The target is a predicted thioesterase from Desemzia.

Target sequence: MKDYASKLFVVEEKHTAAAMGSGDLAVLATPALVAMVENTAKESIQNLVNPGQTTVGIEIQMNHSAATALGKKVLCKVKLVQQEKRVLVFQFKAMVEDQLIASGIHKRAIVETEKFMSE

Starting nanobody, numbered sequentially along the chain: QVQLQESGGGSVQAGGSLRLSCVASGSISDLDFTDWYRQAPGKQRELVAGIQRNDALIYGDFVKGRFTISRDNAKNTVYLQMDSLKPEDTAVYYCAAENFPIGGPPILYWGHGTQVTVSS

Here is the predicted structure of the unmutated complex.
């Protein structure tokens, strides 16, 4: 059972607030960091879903507490702290070098891919 | 509270090997993440390798298969086997451990570090 994961991401221009339109500066955008955390969580539990299933993000609560420059490496850590029916709850932390840049809670729901896409 | 003690550092010629050890004062199997970091003079600390409680592994991109992290729960120890060492691997190597407690913020513990020196 995988209930922990760590993943490294390099901050590229496409991840900056300026590039994404979420701000003016060429620093890591909050929505890009959210995507990094979601990716880490999604991959951490890939073995928990059956063929024909996937997970979709349904909630993120992130405190993005420090700016991160282009070219820095972001270490995302996630822990699955609760599973209730189809809902998975993760606690997460993101670091650059030895400094905390974000923390919070993320929720994903297990869905049947075919049923979900048919409306 | 967790205390971490590194050992196994020293001087070695380029191409050589060293094995670092990190002994924890509590049960290392109870730690959610255990990592090795390094800090070269004038640089910031960077992740070298990590092992999660579920035995999943992560490596810094500079490692490129030269280092191997492992854990021995009976000895309460995490190891870093370092092979094919290069002068740029010269740094203080730190053990770090982290818990994500239910209902609280993550708690991070650091060791005191062990010096690795690789001469050309």
């Amino acid at each position: 059972m995988k209930d922990y994961a760590s993943k490294l991401f390099v901050v590229e221009e496409k991840h900056t607030a300026a590039a994404m339109g979420s701000g003016d500066l060429a620093v890591l955008a909050t929505p890009a960091l959210v995507a990094m955390v979601e990716n880490t969580a999604k991959e951490s539990i890939q073995n928990l879903v059956n063929p024909g299933q996937t997970t979709v993000g349904i909630e993120i609560q992130m405190n993005h507490s420090a700016a991160t420059a282009l070219g820095k490496k972001v270490l995302c850590k996630v822990k699955l702290v609760q599973q209730e029916k189809r809902v998975l709850v993760f606690q997460f932390k993101a670091m650059v070098e030895d400094q905390l840049i974000a923390s919070g809670i993320h929720k994903r729901a297990i869905v049947e891919t075919e049923k979900f896409m048919s409306e | 509270q967790v205390q971490l003690q590194e050992s196994g550092g020293g001087s070695v010629q380029a191409g050589g090997s060293l094995r670092l050890s990190c002994v924890a004062s509590g049960s290392i199997s109870d730690l959610d993440f255990t990592d090795w970091y390094r800090q070269a003079p004038g640089k910031q600390r960077e992740l070298v390798a990590g092992i999660q409680r579920n035995d999943a592994l992560i490596y810094g991109d500079f490692v490129k298969g030269r280092f191997t992290i492992s854990r021995d729960n009976a000895k309460n120890t995490v190891y870093l086997q370092m092979d094919s060492l290069k002068p740029e691997d010269t740094a203080v190597y730190y053990c770090a451990a982290e818990n994500f407690p239910i209902g609280g913020p993550p708690i991070l513990y650091w060791g005191h570090g062990t010096q690795v020196t690789v001469s050309s």

Nothing here is measured: every structure and every effect on binding is a model's prediction.

## Positions 52 and 59

Q: What happens when the binder's CDR2 takes Gln52 to Leu and Tyr59 to Lys?

A: The variant scores far below the starting design, which remains the running best. Gln52 rests against target Tyr4 and hydrogen-bonds to target Ser6, while Tyr59 only grazes target Leu8. A leucine side chain cannot make that hydrogen bond, but the variant has no reliable predicted pose, and either substitution could be responsible.

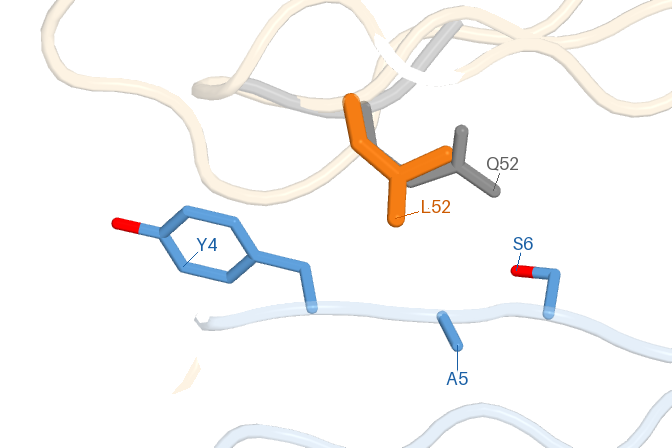
Binder Gln52 to Leu, with the old side chain gray, the new one orange, and target Tyr4, Ala5 and Ser6 blue. Dashes in these pictures mark polar contacts in a single prediction; the text follows the consensus of the predictions, so the two can differ.

## Positions 53 and 98

Q: How does the binder fare with Arg53 to Lys in CDR2 and Glu98 to Asp in CDR3?

A: It ranks better, and both substitutions are carried forward. Lys53 lies against target Tyr4 as arginine does, and binder Asp98 keeps the glutamate's salt bridges to target Lys77 and Lys93. The shorter acid may hold these lysines with less flexibility, but the unchanged contacts do not explain the gain.

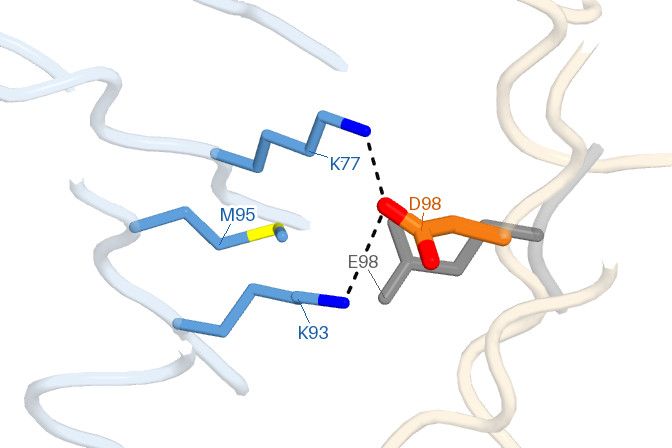
Binder Glu98 to Asp beside target Lys77, Lys93 and Met95.

## Positions 52 and 54

Q: What comes of Gln52 to Asp and Asn54 to Asp, both in the binder's CDR2?

A: The pair ranks far worse than the running best and is dropped. Both original residues touch target Tyr4, and Asn54 hydrogen-bonds to its backbone. The model cannot place the variant with confidence. Neighboring acids might repel each other or target Asp3.

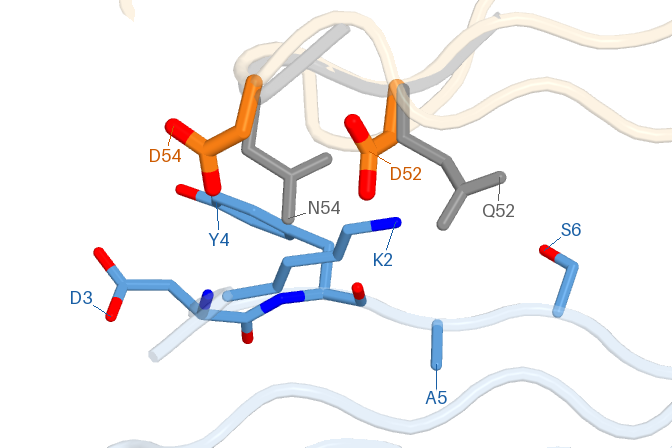
Binder Asn54 to Asp and Gln52 to Asp, overlaid on the earlier pose beside target Lys2 through Ser6.

## Positions 33, 52, 53 and 104

Q: What if all the binder's CDRs change, with Phe33 to Gln, Gln52 to Trp, Lys53 to Arg and Gly104 to Tyr?

A: The set is computed to be strongly unfavorable and is not kept. Phe33 sits against target Tyr4 and Lys77, whereas Gln33 hydrogen-bonds to the lysine but leaves the tyrosine. Trp52 spreads over target Tyr4, Ala5, Ser6 and Lys77, Arg53 only brushes Tyr4, and Tyr104 finds no lasting partner. Binder Asp32 also loses its packing against target Lys79. The tryptophan's wider reach apparently cannot offset the disruption.

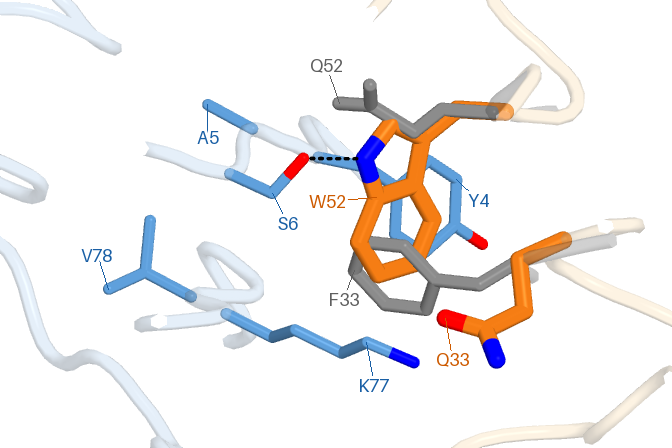
Binder Gln52 to Trp and Phe33 to Gln near target Tyr4, Ser6 and Lys77.

## Positions 98 and 100

Q: How do Asp98 to Asn and Phe100 to Val in the binder's CDR3 compare with the running best?

A: They score far below it and are discarded. Asparagine lacks the charge that pairs with target Lys77 and Lys93. Valine is much smaller than the Phe100 ring, which lies across target strand residues Lys77, Lys79, Gln91, Phe92 and Lys93. Either loss could explain why no dependable pose emerges.

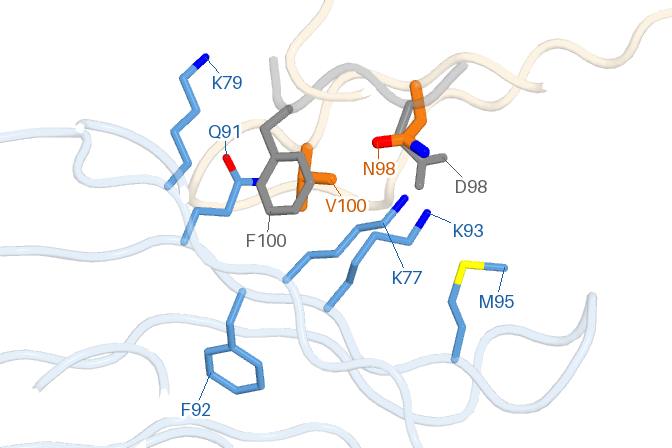
Binder Phe100 to Val and Asp98 to Asn, overlaid on the earlier pose near target Lys77, Lys79 and Lys93.

## Positions 32, 33, 35 and 98

Q: What follows from Asp32 to Tyr, Phe33 to Tyr and Asp35 to Ser in the binder's CDR1, plus Asp98 to Ser in CDR3?

A: The variant greatly underperforms in silico, so the running best stands. The replaced acids form salt bridges with the target: Asp32 with Lys79, Asp35 with Lys77, and binder Asp98 with Lys77 and Lys93. Removing that charge pairing is a likely cost, though the pose is uncertain and the added hydroxyl at 33 may contribute.

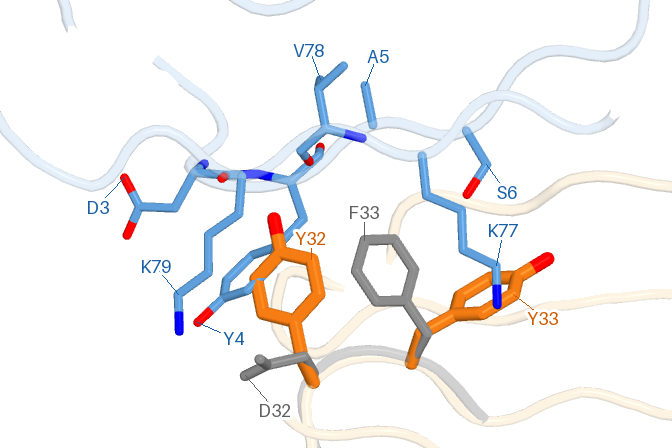
Binder Phe33 to Tyr and Asp32 to Tyr, overlaid on the earlier pose near target Tyr4, Lys77 and Lys79.

## Positions 33 and 56

Q: Where does the binder land with Phe33 to Leu in CDR1 and Ala56 to Tyr in CDR2?

A: It ranks far worse, and neither substitution is retained. Leucine lacks the flat ring that meets target Tyr4 and Lys77, and tyrosine adds bulk where Ala56 just reaches target Lys2. Lost packing and crowding are both possible, with no trustworthy pose to tell them apart.

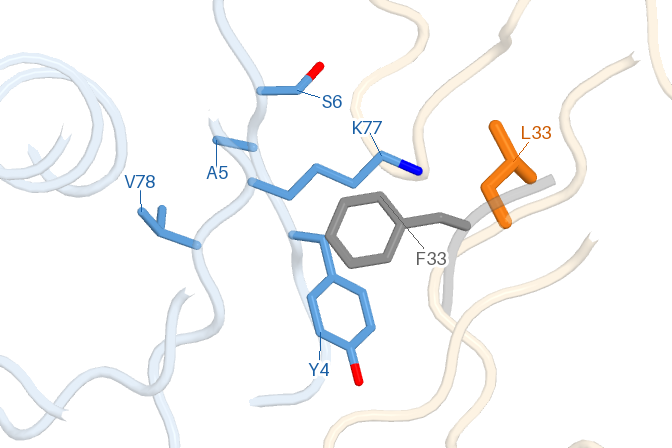
Binder Phe33 to Leu near target Tyr4, Ala5 and Lys77.

## Positions 32, 59, 105 and 108

Q: What is the effect of binder Asp32 to Ser in CDR1, Tyr59 to Phe in CDR2, and Pro105 to Leu and Leu108 to Met in CDR3?

A: This variant scores far below the running best and is set aside. Ser32 still touches target Tyr4 but gives up the hydrogen bond to it and the salt bridge to target Lys79. Positions 59 and 105 make little or no contact before or after. Met108 settles against target Met95, binder Phe33 reaches target Ala5, and binder Arg45 pairs with target Asp98. The losses at 32 plausibly outweigh these additions.

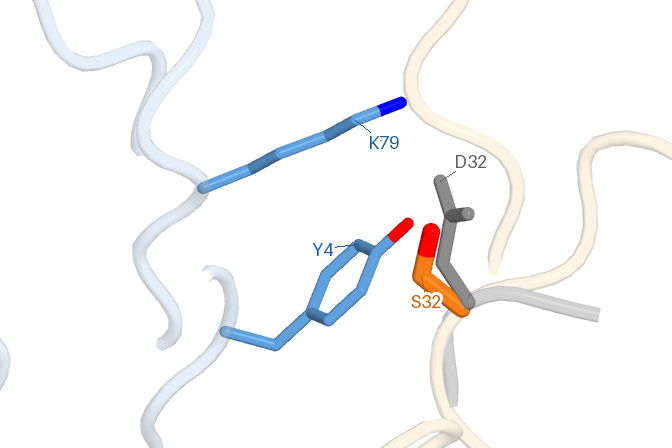
Binder Asp32 to Ser beside target Tyr4 and Lys79.

## Positions 52, 54, 105 and 108

Q: What is the effect of binder Gln52 to Asn and Asn54 to Asp in CDR2, with Pro105 to Ala and Leu108 to Thr in CDR3?

A: The variant outperforms the running best in silico and replaces it. Asn52 adds a hydrogen bond to the backbone of target Tyr4. Asp54 touches target Lys2 and hydrogen-bonds to the backbone of Asp3 and Tyr4, despite the like charge of Asp3. Thr108 hydrogen-bonds to target Lys93, which leucine only skims, and position 105 still has no stable contact. Binder Phe33 gains target Ala5, while binder Arg45 leaves target Asp98.

Short polar side chains seem to suit the exposed backbone and the lysine, though no substitution is isolated. Asp54 is evidently tolerated here, so its earlier poor showing probably reflects Asp52 or the acids together.

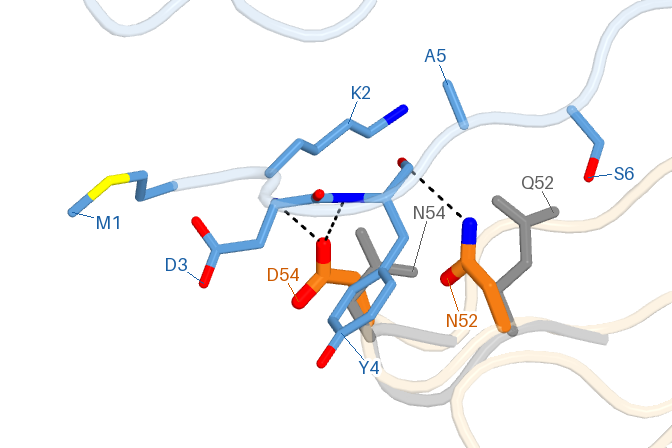
Binder Asn54 to Asp and Gln52 to Asn along target Met1 through Ser6.

## Positions 52 and 104

Q: How does the binder respond to Asn52 to Trp in CDR2 and Gly104 to Asp in CDR3?

A: The result ranks far worse and is not adopted. Trp52 trades the hydrogen bond to the target's Tyr4 backbone for one to Ser6, and binder Phe33 loses target Tyr4 and Ala5. Asp104 bonds to target Ser103 in place of glycine's backbone bond to target Gln91. Both Trp52 variants separate position 33 from Tyr4, suggesting that the large ring competes for that space.

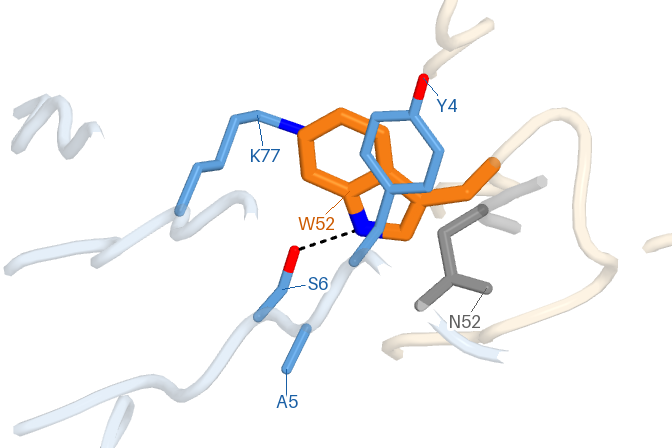
Binder Asn52 to Trp among target Tyr4, Ala5, Ser6 and Lys77.

## Positions 32, 52, 100 and 106

Q: What about Asp32 to Ala, Asn52 to Met, Phe100 to Thr and Pro106 to Gln, spread across the binder's CDRs?

A: Together they are computed to be highly unfavorable, and none is kept. The new side chains cannot reproduce Asp32's salt bridge to target Lys79, Asn52's bond to the target backbone, or Phe100's broad packing. Pro106, which rests on target Lys93 and Ser103, goes too. Without a credible pose, the cost cannot be apportioned.

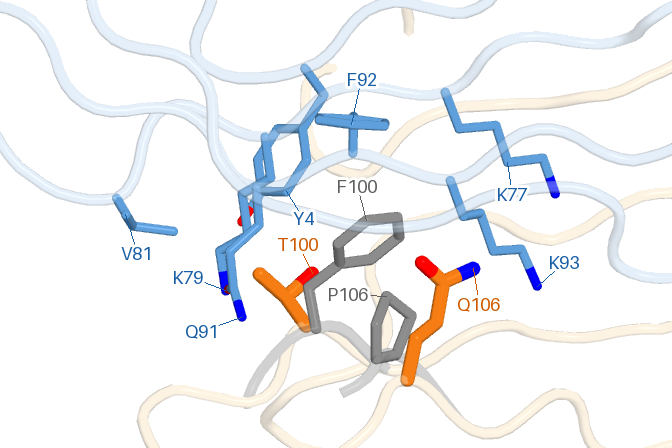
Binder Phe100 to Thr and Pro106 to Gln, overlaid on the earlier pose near target Lys79, Gln91 and Lys93.

## Positions 34 and 57

Q: What do Thr34 to Ile in CDR1 and Leu57 to Thr in CDR2 do for the binder?

A: The variant scores about level with the running best, which stays in place. Neither position holds a lasting contact with the target before or after, which may explain the tolerance. Binder Phe100 loses its packing against target Lys77 at no evident net cost.

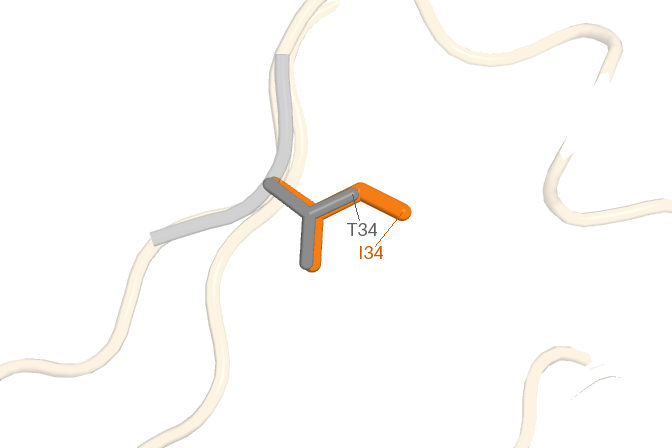
Binder Thr34 to Ile, with no target residue close enough to draw.

## Positions 32, 33, 54 and 56

Q: How does the binder rank with Asp32 to Thr and Phe33 to Trp in CDR1, and Asp54 to His and Ala56 to Val in CDR2?

A: It ranks far worse and is dropped. Threonine removes the charge facing target Lys79, tryptophan enlarges a ring fitted against target Tyr4, Ala5 and Lys77, and histidine replaces an acid bonded to the target backbone. Ala56 has no regular partner. The pose is unresolved, so disruption around Tyr4 is only an inference.

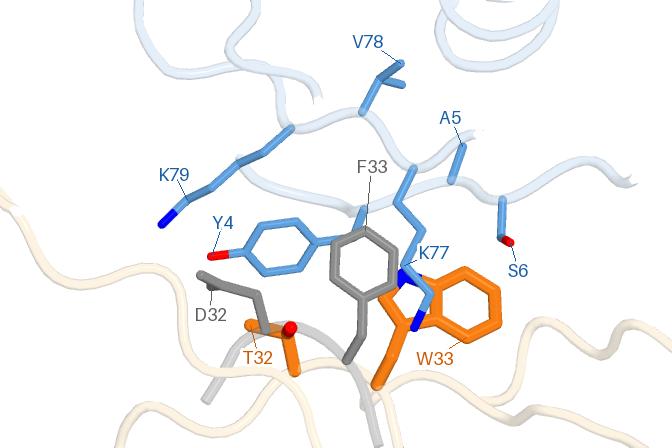
Binder Phe33 to Trp and Asp32 to Thr near target Tyr4, Lys77 and Lys79.

## Positions 58 and 100

Q: What happens with binder Ile58 to Leu in CDR2 and Phe100 to Val in CDR3?

A: The pair underperforms by a wide margin in silico and is left behind. Ile58 lies against target Ser6 and Lys7, and leucine alters its branching. Valine probably cannot span the target strands as Phe100 does. As with the earlier Val100 variant, no convincing pose appears, which points toward position 100 without isolating it.

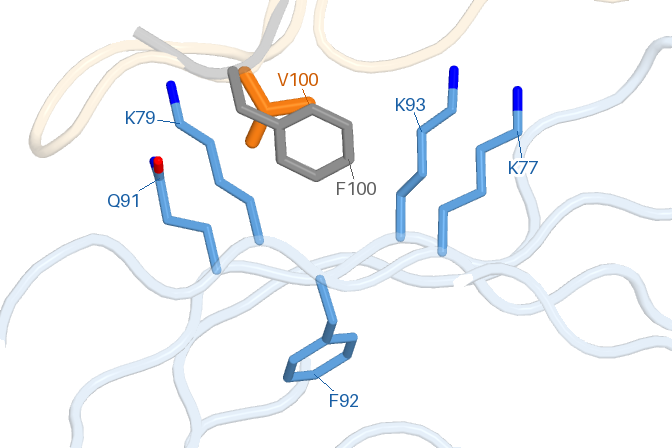
Binder Phe100 to Val, overlaid on the earlier pose near target Lys77, Lys79 and Gln91 through Lys93.

## Positions 100 and 101

Q: How do the adjacent CDR3 substitutions Phe100 to Tyr and Pro101 to Met fare?

A: They score far below the running best and are not retained. Tyrosine keeps the binder's ring but adds a hydroxyl that needs room and a partner. Methionine may loosen the loop where the Pro101 backbone hydrogen-bonds to target Gln91. The binder's placement is too uncertain to check either idea.

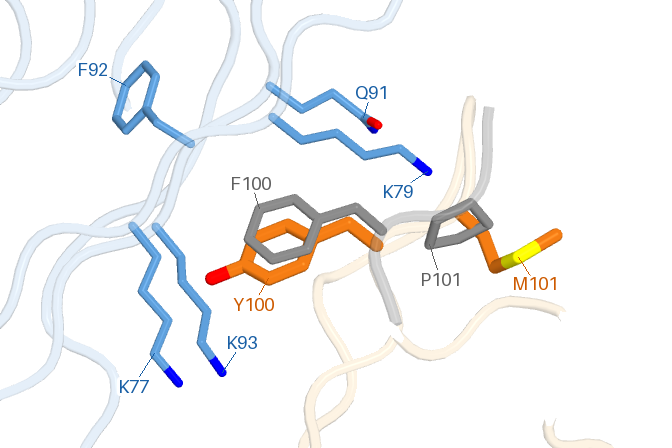
Binder Phe100 to Tyr and Pro101 to Met, overlaid on the earlier pose near target Lys79, Gln91 and Phe92.

## Positions 35, 54, 100 and 108

Q: What results from Asp35 to Met, Asp54 to Leu, Phe100 to Tyr and Thr108 to Trp across the binder's CDRs?

A: The combination is computed to be very unfavorable and is discarded. The binder takes a different pose, with Met35 on target Val81, Leu54 on target Asn63, Tyr100 on target Tyr4 and Lys77 through Lys79, and Trp108 on target Lys79 and Val81. The replaced polar residues link to target Lys77, Lys93 and the N-terminal backbone, so they probably help set the original orientation.

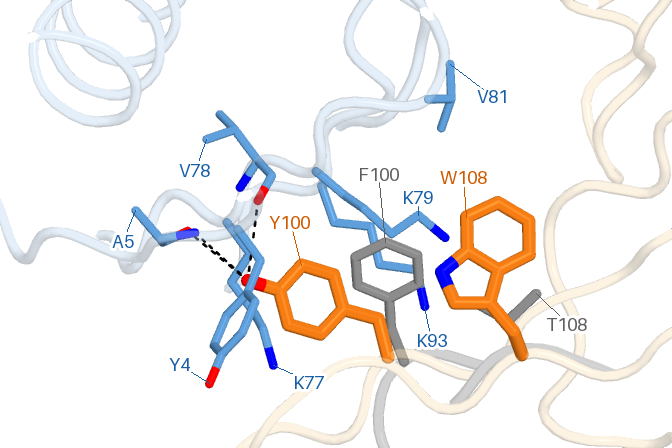
Binder Phe100 to Tyr and Thr108 to Trp near target Tyr4, Lys79 and Val81, with the old binder overlaid on the new pose.

## Positions 53 and 54

Q: What if the binder's CDR2 takes Lys53 to Tyr and Asp54 to Trp?

A: The variant ranks far worse, leaving the running best unchanged. Lys53 leans on target Tyr4, and Asp54 bonds to the backbone of target Asp3 and Tyr4. Tryptophan cannot accept hydrogen bonds as aspartate does, and the rings may crowd this segment, though no firm pose is available to show it.

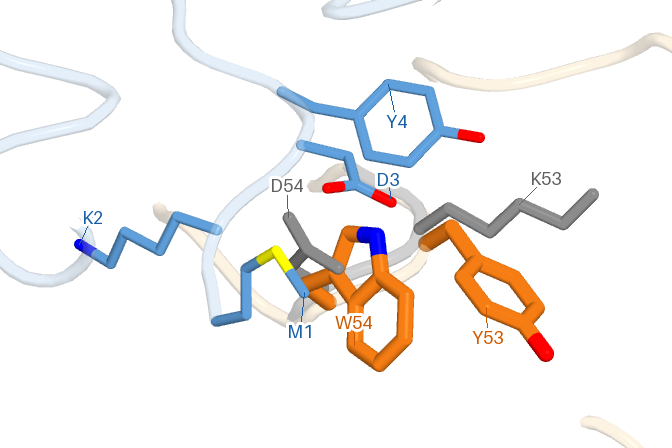
Binder Asp54 to Trp and Lys53 to Tyr, overlaid on the earlier pose beside target Met1 through Tyr4.

## Positions 58 and 100 again

Q: Where do binder Ile58 to Val in CDR2 and Phe100 to Ile in CDR3 leave the design?

A: It scores far below the running best, and both are dropped. In a different pose, position 58 moves from target Ser6 and Lys7 to Gln91 and Ile105, while Ile100 sits on target Tyr4 and Ala5, away from the ring's former site. Hydrophobicity alone seems insufficient to preserve the fit.

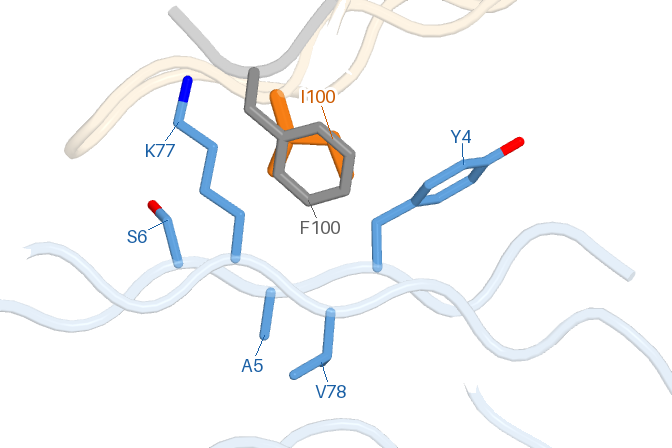
Binder Phe100 to Ile near target Tyr4, Ala5 and Lys77, with the old binder overlaid on the new pose.

## Positions 98 and 104

Q: What comes of Asp98 to Phe and Gly104 to Pro in the binder's CDR3?

A: The variant heavily underperforms in silico and is not kept. Phe98 touches target Lys79 but cannot form salt bridges with Lys77 and Lys93, and Pro104 loses the backbone bond to target Gln91. The pose shifts, also breaking the salt bridge from binder Asp61 to target Lys73 and the bond from binder Pro101 to Gln91. Lost charge pairing and a constrained loop could both contribute.

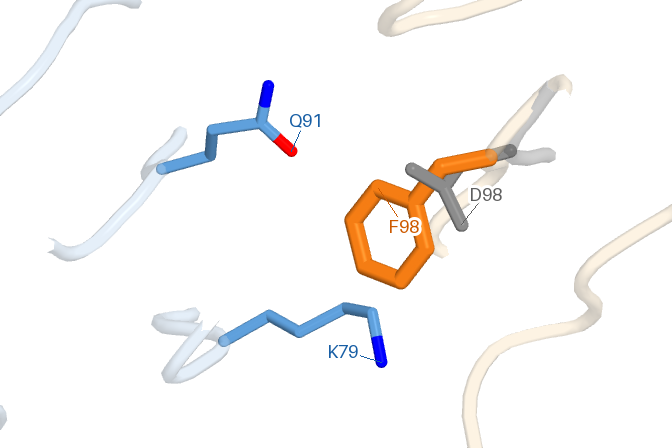
Binder Asp98 to Phe near target Lys79 and Gln91, with the old binder overlaid on the new pose.

## The resulting design

The overall best carries Gln52 to Asn, Arg53 to Lys, Asn54 to Asp, Glu98 to Asp, Pro105 to Ala and Leu108 to Thr. It ranks far better than the start, and its interface is predicted with confidence.

Final sequence: QVQLQESGGGSVQAGGSLRLSCVASGSISDLDFTDWYRQAPGKQRELVAGINKDDALIYGDFVKGRFTISRDNAKNTVYLQMDSLKPEDTAVYYCAADNFPIGGAPITYWGHGTQVTVSS

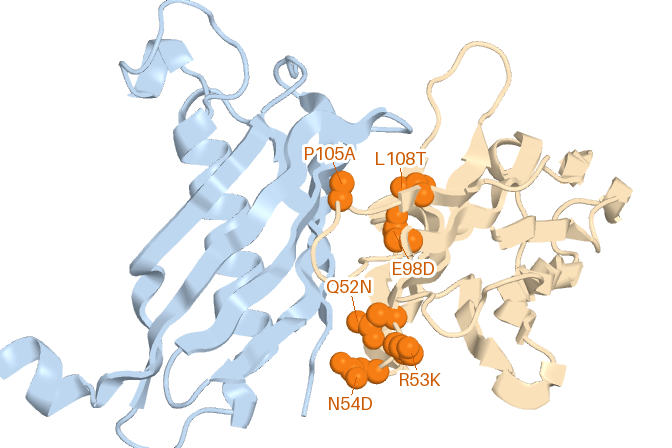
The whole final complex, with the target pale blue, the binder pale orange and side chains that differ from the start as orange spheres.

## What this target wants

The predictions favor acids facing the target's lysines: binder Asp32 at Lys79, Asp35 at Lys77, and Asp98 at Lys77 and Lys93. They also favor phenylalanine at binder 33, against target Tyr4, Ala5 and Lys77, and at binder 100, where the ring can lie along the lysines' hydrocarbon stems. Short polar side chains complete the modelled fit, with binder Asn52 and Asp54 on the target's N-terminal backbone and Thr108 at target Lys93. Binder Pro101 and Gly104 offer their backbones to target Gln91.

Because the substitutions come in groups, advice on any single position is an inference. The predictions argue against neutralizing the lysine-facing acids, replacing either phenylalanine even with another aromatic residue, putting bulky side chains at 52 or 54, making both of those positions acidic, or giving up glycine at 104.